Interviewer: The target is 4Fe-4S ferredoxin from Candidatus Bathyarchaeota archaeon.
Target sequence: MCPRLLSTAVNSKLLRDKHLLLYSKCIEHEHPEILRRFKEGKTALSVCLTEEHINDIGFKLATILLMAKPKEITILTMDGSPHCIQLHFATRQAKRLTNSKTKINHHVIEKGKVYQIEDTTIRTARHLTEIQQMKDRQQQ
Starting binder sequence: GRHFFFLGGYEYYMEDGALVFRVSDNLIVRLAPSKDPDKINVIITKDGKEWVYTFDVEDSLELKSKILKLIEKYR

Structure prediction before any mutation:
């Protein structure tokens, strides 16, 4: 059982200059073998957005980026979940907010397969007008 | 573009190495690393005057509570 992000001290030695894995807790049950591979070489911290408020997660991430300055954060969630996608948004925003040098990698699981998602796709997902315009062009 | 998160209804952003909460035109709260890696400075600027508080950074929920309490004190 991996510790929760919110329960992990900001100044923990497990975070400073390390590669963090932030993952949706449901993956422990749904895809344990994928989670095991992603944990290798990383400090794994679970997030449950059905129980934990995104604003608390966002503030926690901002303080971690400001104080601990991890080298890299890998995000792993289930695609299509309205709660999970918020972890991608919050981490991206925390990095931009703090002008952090931390590298962020985004991954989602869809139908048992892992996909790496570009940062610009995470950005576009918040912009419904851009998505609508893309759909309109596709149907011409 | 710049993104904001909210803490207790207040947006914050990074400026000059500090997280900045502009509570009002005359009340600004800043969070900045202290010389002690286990502590963070919370800097209140009210009507051009400044107060500095130093808190443990370990528990971000406790830090959130302390910041909101300071905002109410200086409001």
């Amino acid at each position: 059982m991996c510790p929760r992000l919110l329960s992990t001290a900001v100044n923990s030695k497990l975070l400073r200059d390390k590669h963090l894995l932030l993952y949706s807790k449901c993956i422990e049950h749904e895809h344990p073998e994928i989670l095991r591979r992603f944990k290798e070489g990383k400090t794994a911290l679970s997030v449950c957005l059905t129980e934990e408020h995104i604003n608390d997660i966002g503030f926690k991430l901002a303080t971690i980026l400001l104080m601990a300055k991890p080298k890299e954060i890998t995000i792993l969630t289930m695609d299509g979940s309205p709660h999970c996608i918020q972890l991608h948004f919050a981490t991206r925003q925390a990095k931009r907010l703090t002008n952090s040098k931390t590298k962020i990698n985004h991954h989602v699981i869809e139908k048992g397969k892992v996909y790496q998602i570009e940062d610009t796709t995470i950005r576009t997902a918040r912009h419904l007008t851009e998505i609508q315009q893309m759909k309109d062009r596709q149907q011409q | 573009g710049r993104h904001f998160f909210f803490l207790g209804g207040y947006e914050y952003y990074m400026e000059d190495g500090a997280l900045v909460f502009r509570v009002s035109d005359n009340l600004i709260v800043r969070l900045a690393p202290s010389k002690d890696p286990d502590k963070i400075n919370v800097i209140i600027t009210k009507d051009g005057k400044e107060w500095v508080y130093t808190f443990d950074v370990e528990d971000s929920l406790e830090l959130k509570s302390k910041i909101l309490k300071l905002i109410e004190k200086y409001r």
Every structure and every binding effect discussed here is a computer model's estimate, not a laboratory measurement. The first variant combines F to E at position 5, M to Y at position 14 and K to F at position 64. How does it fare?

Designer: Its computed binding goes down sharply, so the starting design remains the baseline. There, the binder's loop residue F5 packs against the target's G58, A90, Q93, A94 and L97. M14, on the first strand, pairs backbone to backbone with the target's L97, and K64, on the helix, forms a salt bridge with the target's D56. The model finds no trustworthy placement for the variant, so its new contacts can't be read. Losing K64's positive charge opposite D56 probably hurts, but the three mutations aren't separated.

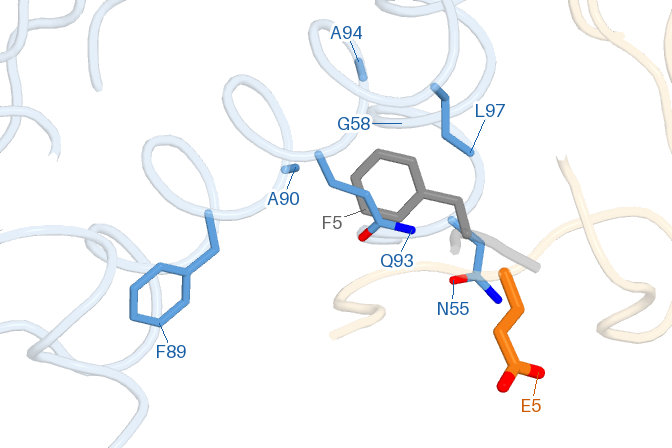
F to E at position 5, with the old side chain gray, the new one orange and the target's residues, including G58, Q93 and L97, blue. Here and below, any dashes link polar atoms that lie close in one sampled model; some don't hold up in repeat predictions, and the text doesn't count them.

Interviewer: Next, Y to D at position 12, G to L at position 17 and L to Q at position 31?

Designer: This variant is predicted to bind far more weakly, and the baseline stands. The side chain of Y12, on the binder's first strand, hydrogen-bonds to the backbone of the target's F59 and packs on F59 and L97. L31, on the third strand, also rests on F59, while G17 only grazes the target's L66. Again the modelled pose can't be trusted. D12 and Q31 both put polar groups where nonpolar surface meets F59, which may be part of the problem.

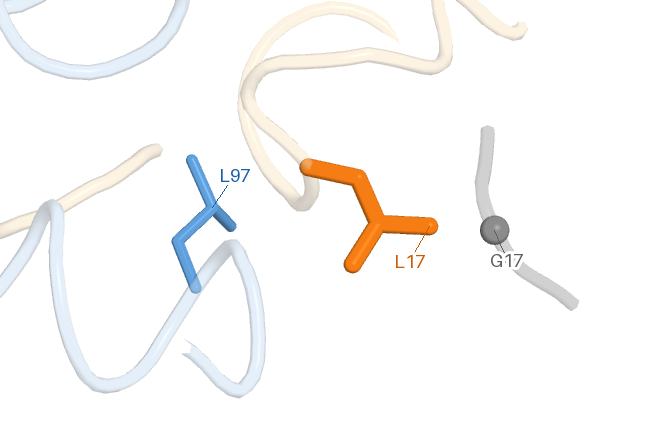
G to L at position 17, with the variant laid onto the earlier design's pose near the target's L97.

Interviewer: Now R to E at position 2, F to Y at position 4 and M to Y at position 14.

Designer: Computed binding goes up, and all three mutations enter the baseline. R2 has no steady contact before; E2 packs on the target's Q93 and forms a salt bridge with its R96. F4 merely brushes Q93, whereas Y4 packs on I54 and F89. Y14 gives up the backbone pairing with L97 but packs on T98 and N99. The binder also shifts: F5's backbone now hydrogen-bonds to the target's N55, while L7 and Y12 lose their contacts with F59. Swapping a positive charge for a negative one beside R96 is a likely help, though the mutations arrive together.

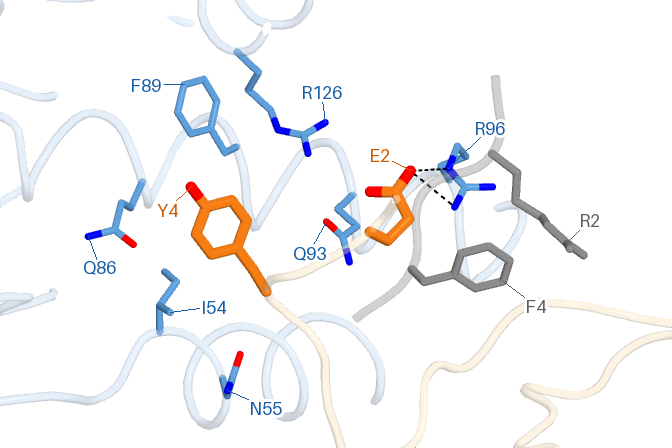
R to E at position 2 and F to Y at position 4, with the old binder laid onto the new pose beside the target's I54, F89, Q93 and R96.

Interviewer: What do Y to F at position 13, F to R at position 21 and E to Q at position 58 do?

Designer: Together they are predicted to weaken binding greatly, so the baseline is unchanged. Position 13 touches the target's L97 only lightly either way, and position 21 has no steady contact before or after. In the loop before the helix, Q58 still packs on the target's A9 but loses E58's backbone pairing with V10. E2 even gains salt bridges to the target's R92 and R123. These contacts don't account for so large a drop.

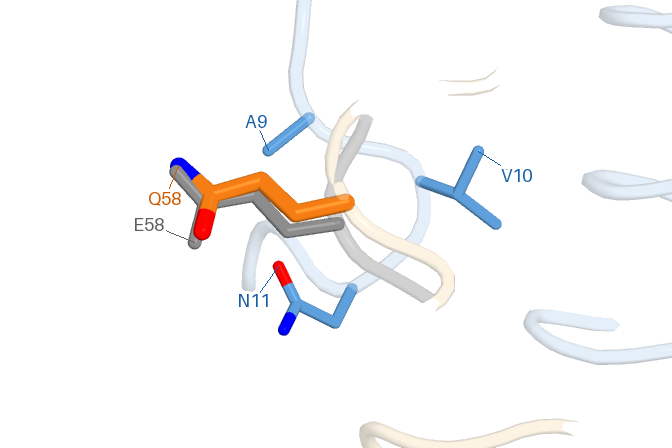
E to Q at position 58, beside the target's A9, V10 and N11.

Interviewer: And E to M at position 58 with L to R at position 61?

Designer: Another large predicted loss; neither mutation is kept. M58 pairs through its backbone with the target's A9 instead of V10. On the binder's helix, L61 packs on the target's D56, but R61 leaves it and only skims L6 and S7. Replacing a nonpolar side chain with a long charged one may disturb that packing, though position 58 changes too.

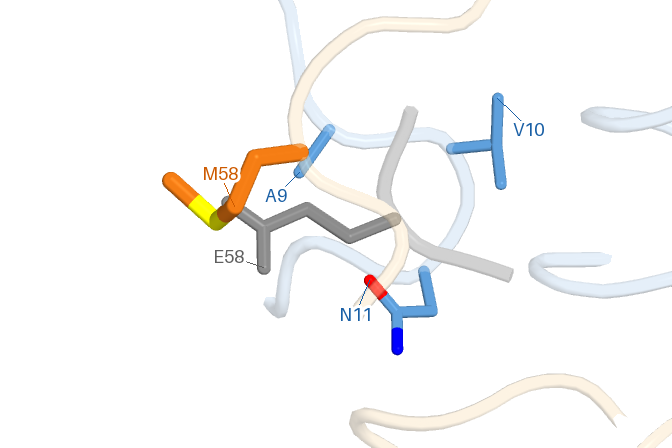
E to M at position 58, beside the target's A9, V10 and N11.

Interviewer: Consider L to A at position 31, L to W at position 63 and K to W at position 64.

Designer: Computed binding falls steeply, and the baseline holds. A31 loses L31's packing on the target's F59. W63 keeps F59 and adds T63, while W64 packs on F59 and K60 but gives up K64's salt bridge with D56. At the far end, Y4 loses I54 and F89. Tryptophan brings bulk but no positive charge to answer D56, a plausible cost that can't be isolated here.

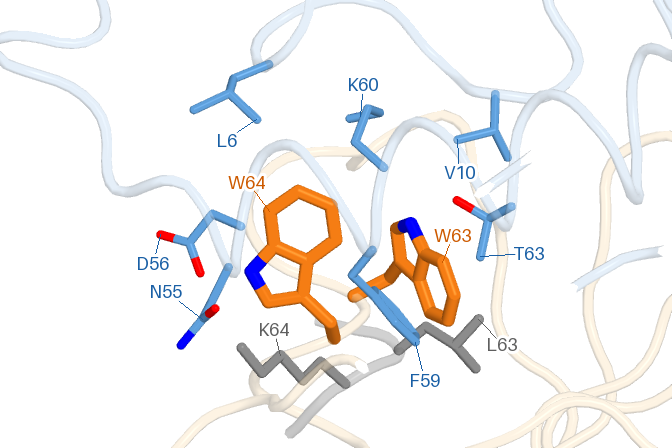
L to W at position 63 and K to W at position 64, near the target's D56, F59, K60 and T63.

Interviewer: How about F to H at position 6 and V to I at position 57?

Designer: The variant is predicted to bind more weakly, though without the collapse seen in the previous one, and isn't adopted. Both F6 and H6 touch the target's N55 only lightly. I57, in the loop before the helix, keeps V57's contacts with V10, N11 and M67 and adds T63. Elsewhere, F5 loses its backbone bond to N55, while L7 and Y12 regain contact with F59. With gains and losses mixed, the contacts don't single out a cause.

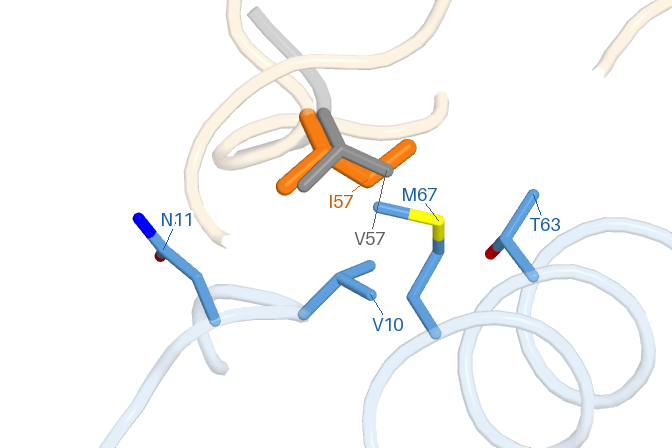
V to I at position 57, beside the target's V10, N11, T63 and M67.

Interviewer: Then F to E at position 5, L to E at position 61 and K to F at position 64?

Designer: Computed binding drops heavily, and the baseline stays put. Before the change, F5's backbone bonds to the target's N55, L61 packs on D56, and K64 holds its salt bridge with D56. The variant has no reliable modelled pose. E61 would place a negative charge near the negative D56 just as K64's positive charge disappears, so repulsion is a reasonable suspicion.

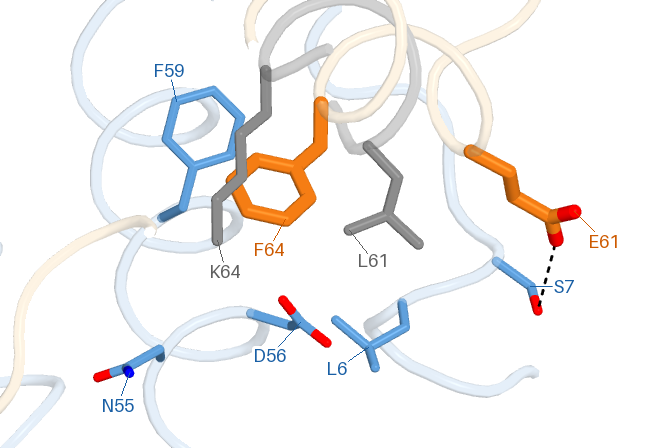
L to E at position 61 and K to F at position 64, near the target's D56 and F59.

Interviewer: What about gentler swaps: Y to L at position 13, L to I at position 61 and I to L at position 67?

Designer: They too are predicted to bind much more weakly, and none is carried forward. I61 still packs on the target's D56. L13 and L67 lose only light touches, on L97 and F59 respectively. F5's backbone bond to N55 disappears, yet L7 and Y12 regain F59. The contacts leave the size of the loss unexplained.

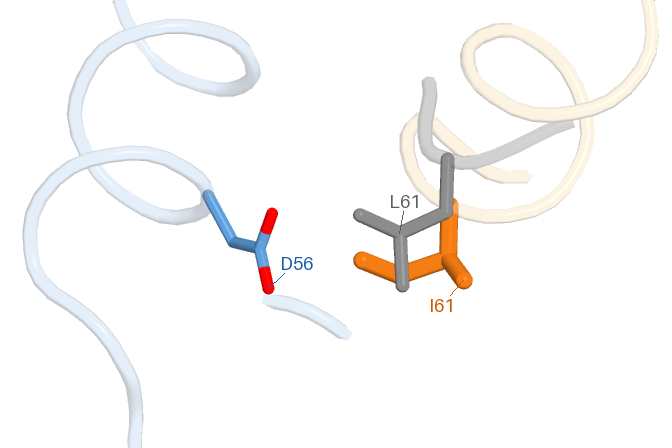
L to I at position 61, beside the target's D56.

Interviewer: Next come F to Y at position 5 and L to M at position 19.

Designer: This variant is predicted to bind more tightly and becomes the baseline. Y5 keeps the backbone bond to the target's N55. On the second strand, L19 packs on L97, while M19 reaches A62, L66, L97 and T98. Methionine's longer, flexible nonpolar chain probably suits this patch, although Y5 arrives with it.

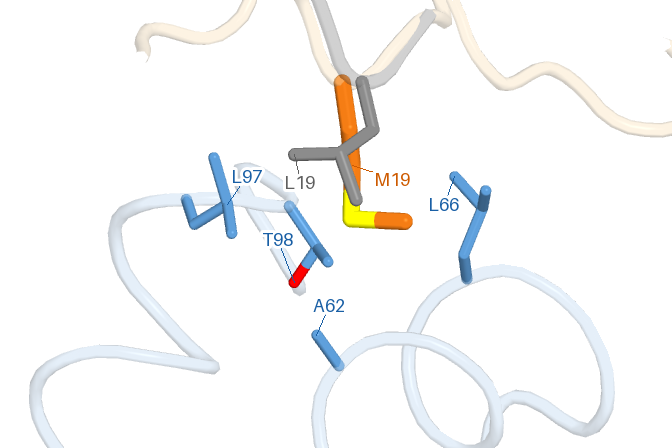
L to M at position 19, beside the target's A62, L66, L97 and T98.

Interviewer: And H to E at position 3, Y to F at position 4 and Y to F at position 5?

Designer: Computed binding is essentially level, so the baseline isn't replaced. E3 gains a salt bridge with the target's R126 and a backbone bond to Q93. F4 keeps I54, Q86, F89 and A90 but no longer packs on Q93, and F5 retains its backbone bond to N55. Y12 loses a hydrogen bond to Q93. The new charge pairing may be offset by losses elsewhere.

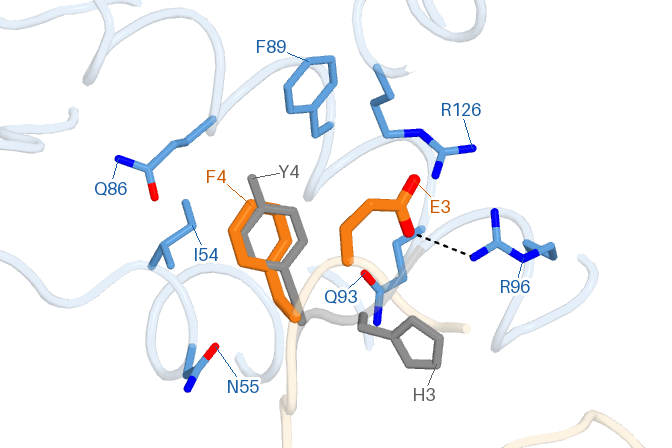
H to E at position 3 and Y to F at position 4, near the target's I54, F89, Q93 and R126.

Interviewer: Suppose Y to F at position 4 is paired with S to W at position 60.

Designer: The prediction is far weaker binding, and the baseline remains. F4 now packs on the target's Q93 and L97, leaving I54, Q86, F89 and A90. W60, at the start of the binder's helix, still packs on F59 and K60, as S60 does. Since F4 also occurs in the level variant just before, W60's bulk is the likelier culprit, but it isn't tested alone.

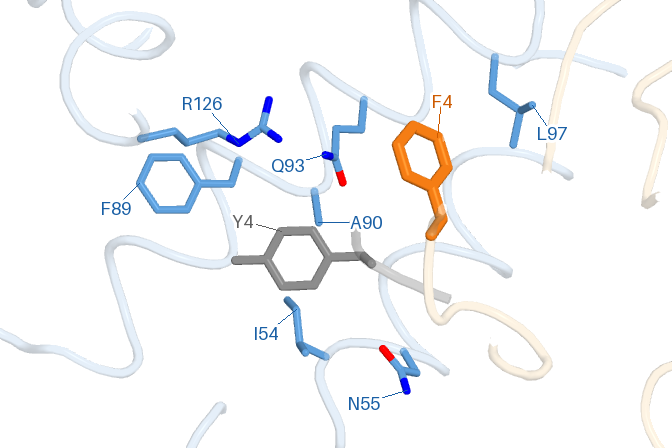
Y to F at position 4, near the target's I54, F89, Q93 and L97.

Interviewer: What happens with Y to D at position 5, S to T at position 60 and I to V at position 67?

Designer: Computed binding rises, and the trio joins the baseline. D5 preserves the backbone bond to the target's N55. T60 keeps F59 and K60 and adds T63, while V67 loses I67's light touch on F59. E58 loses its backbone pairing with V10, so that bond isn't indispensable. T60's small extra nonpolar surface may help, but the credit is shared.

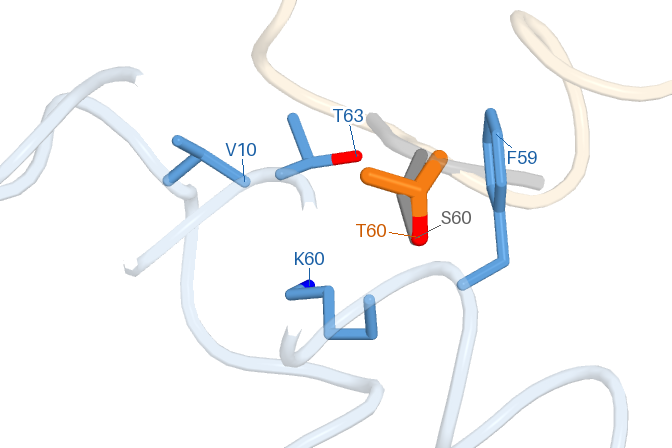
S to T at position 60, beside the target's F59, K60 and T63.

Interviewer: Now E to D at position 2, H to S at position 3 and F to H at position 6.

Designer: It is predicted to bind more weakly, so the baseline is kept. F6 now packs on the target's G58, F59, A62, A90, Q93, A94 and L97. H6 bonds to G58's backbone but keeps packing only on G58, F59 and Q93. D2 loses E2's salt bridge with R92, and S3 loses H3's backbone bond to Q93. A more polar ring at position 6 probably suits this largely nonpolar pocket less well.

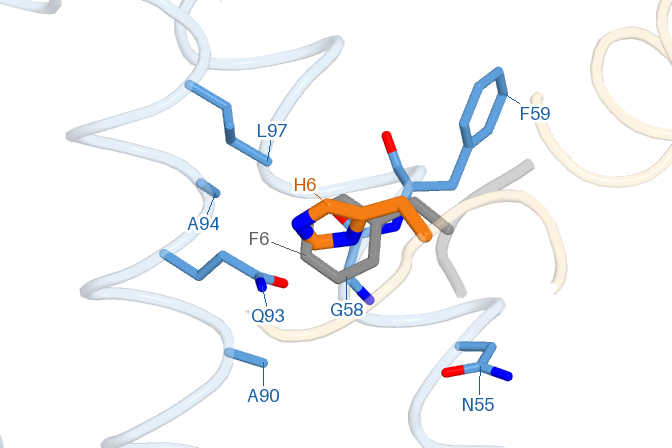
F to H at position 6, near the target's G58, A90, Q93 and L97.

Interviewer: How do E to Y at position 2, D to N at position 5 and I to G at position 40 compare?

Designer: Computed binding goes down, and the baseline doesn't move. Y2 packs on the target's Q93, R96 and L97 but gives up E2's salt bridge with R92. N5 keeps the backbone bond to N55. On the fourth strand, G40 barely reaches M67, where I40 packs. Glycine has no side chain to fill that space, one likely contributor among several.

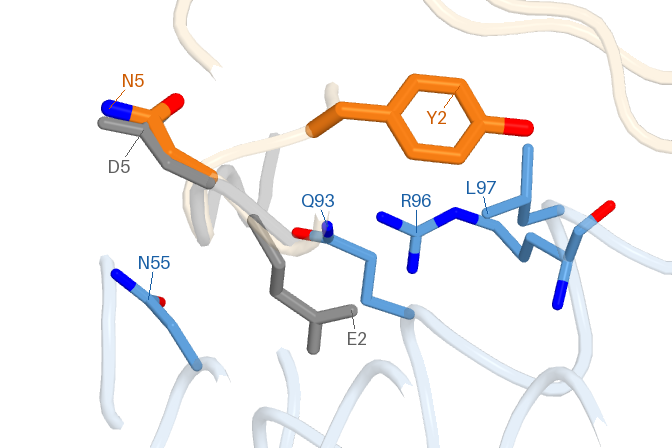
E to Y at position 2 and D to N at position 5, with the old binder laid onto the new pose near the target's N55, Q93 and R96.

Interviewer: And E to Q at position 2, Y to S at position 4 and D to L at position 5?

Designer: There is next to no predicted change, and the baseline is retained. Q2 swaps the salt bridge with the target's R92 for a hydrogen bond to R96. S4 loses nearly all of Y4's packing, while L5 keeps its backbone bond to N55. Why such a loss at position 4 costs so little isn't clear from the contacts.

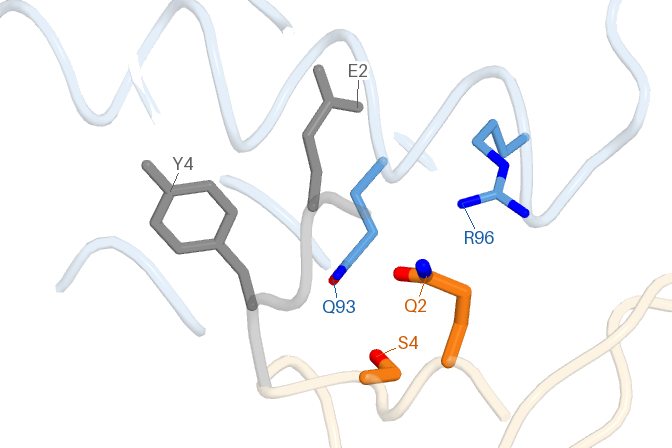
E to Q at position 2 and Y to S at position 4, with the old binder laid onto the new pose beside the target's Q93 and R96.

Interviewer: Which design is best overall, then?

Designer: The variant that brings in D5, T60 and V67, on top of E2, Y4, Y14 and M19. It is predicted to bind far more tightly than the starting design.
Best design sequence: GEHYDFLGGYEYYYEDGAMVFRVSDNLIVRLAPSKDPDKINVIITKDGKEWVYTFDVEDTLELKSKVLKLIEKYR

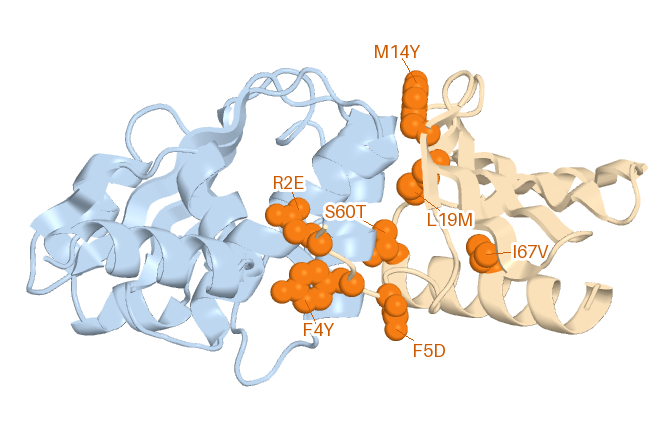
The whole final complex, with the target pale blue, the binder pale orange and the side chains that differ from the start shown as orange spheres.

Interviewer: What does this target want from a binder?

Designer: The predictions favor a nonpolar core around the target's F59 and L97, framed by matching charges. At position 6, they favor phenylalanine over histidine, which appears only in weaker variants. M19 suits the neighboring nonpolar patch, and L31 and I40 are worth keeping for their packing on F59 and M67.

Near the target's R92, R96 and R126, an acid at position 2 looks useful, though glutamine comes out level in company. K64 faces D56, and every variant that replaces it is predicted to do far worse, always alongside other mutations. L61 is also best left alone. At position 60, small threonine looks safer than tryptophan.

Position 5 mainly offers its backbone to N55, so several side chains fit there, and Y4's broad packing may be less essential than it looks. Changes at E58 accompany large losses, but the cause remains unsettled.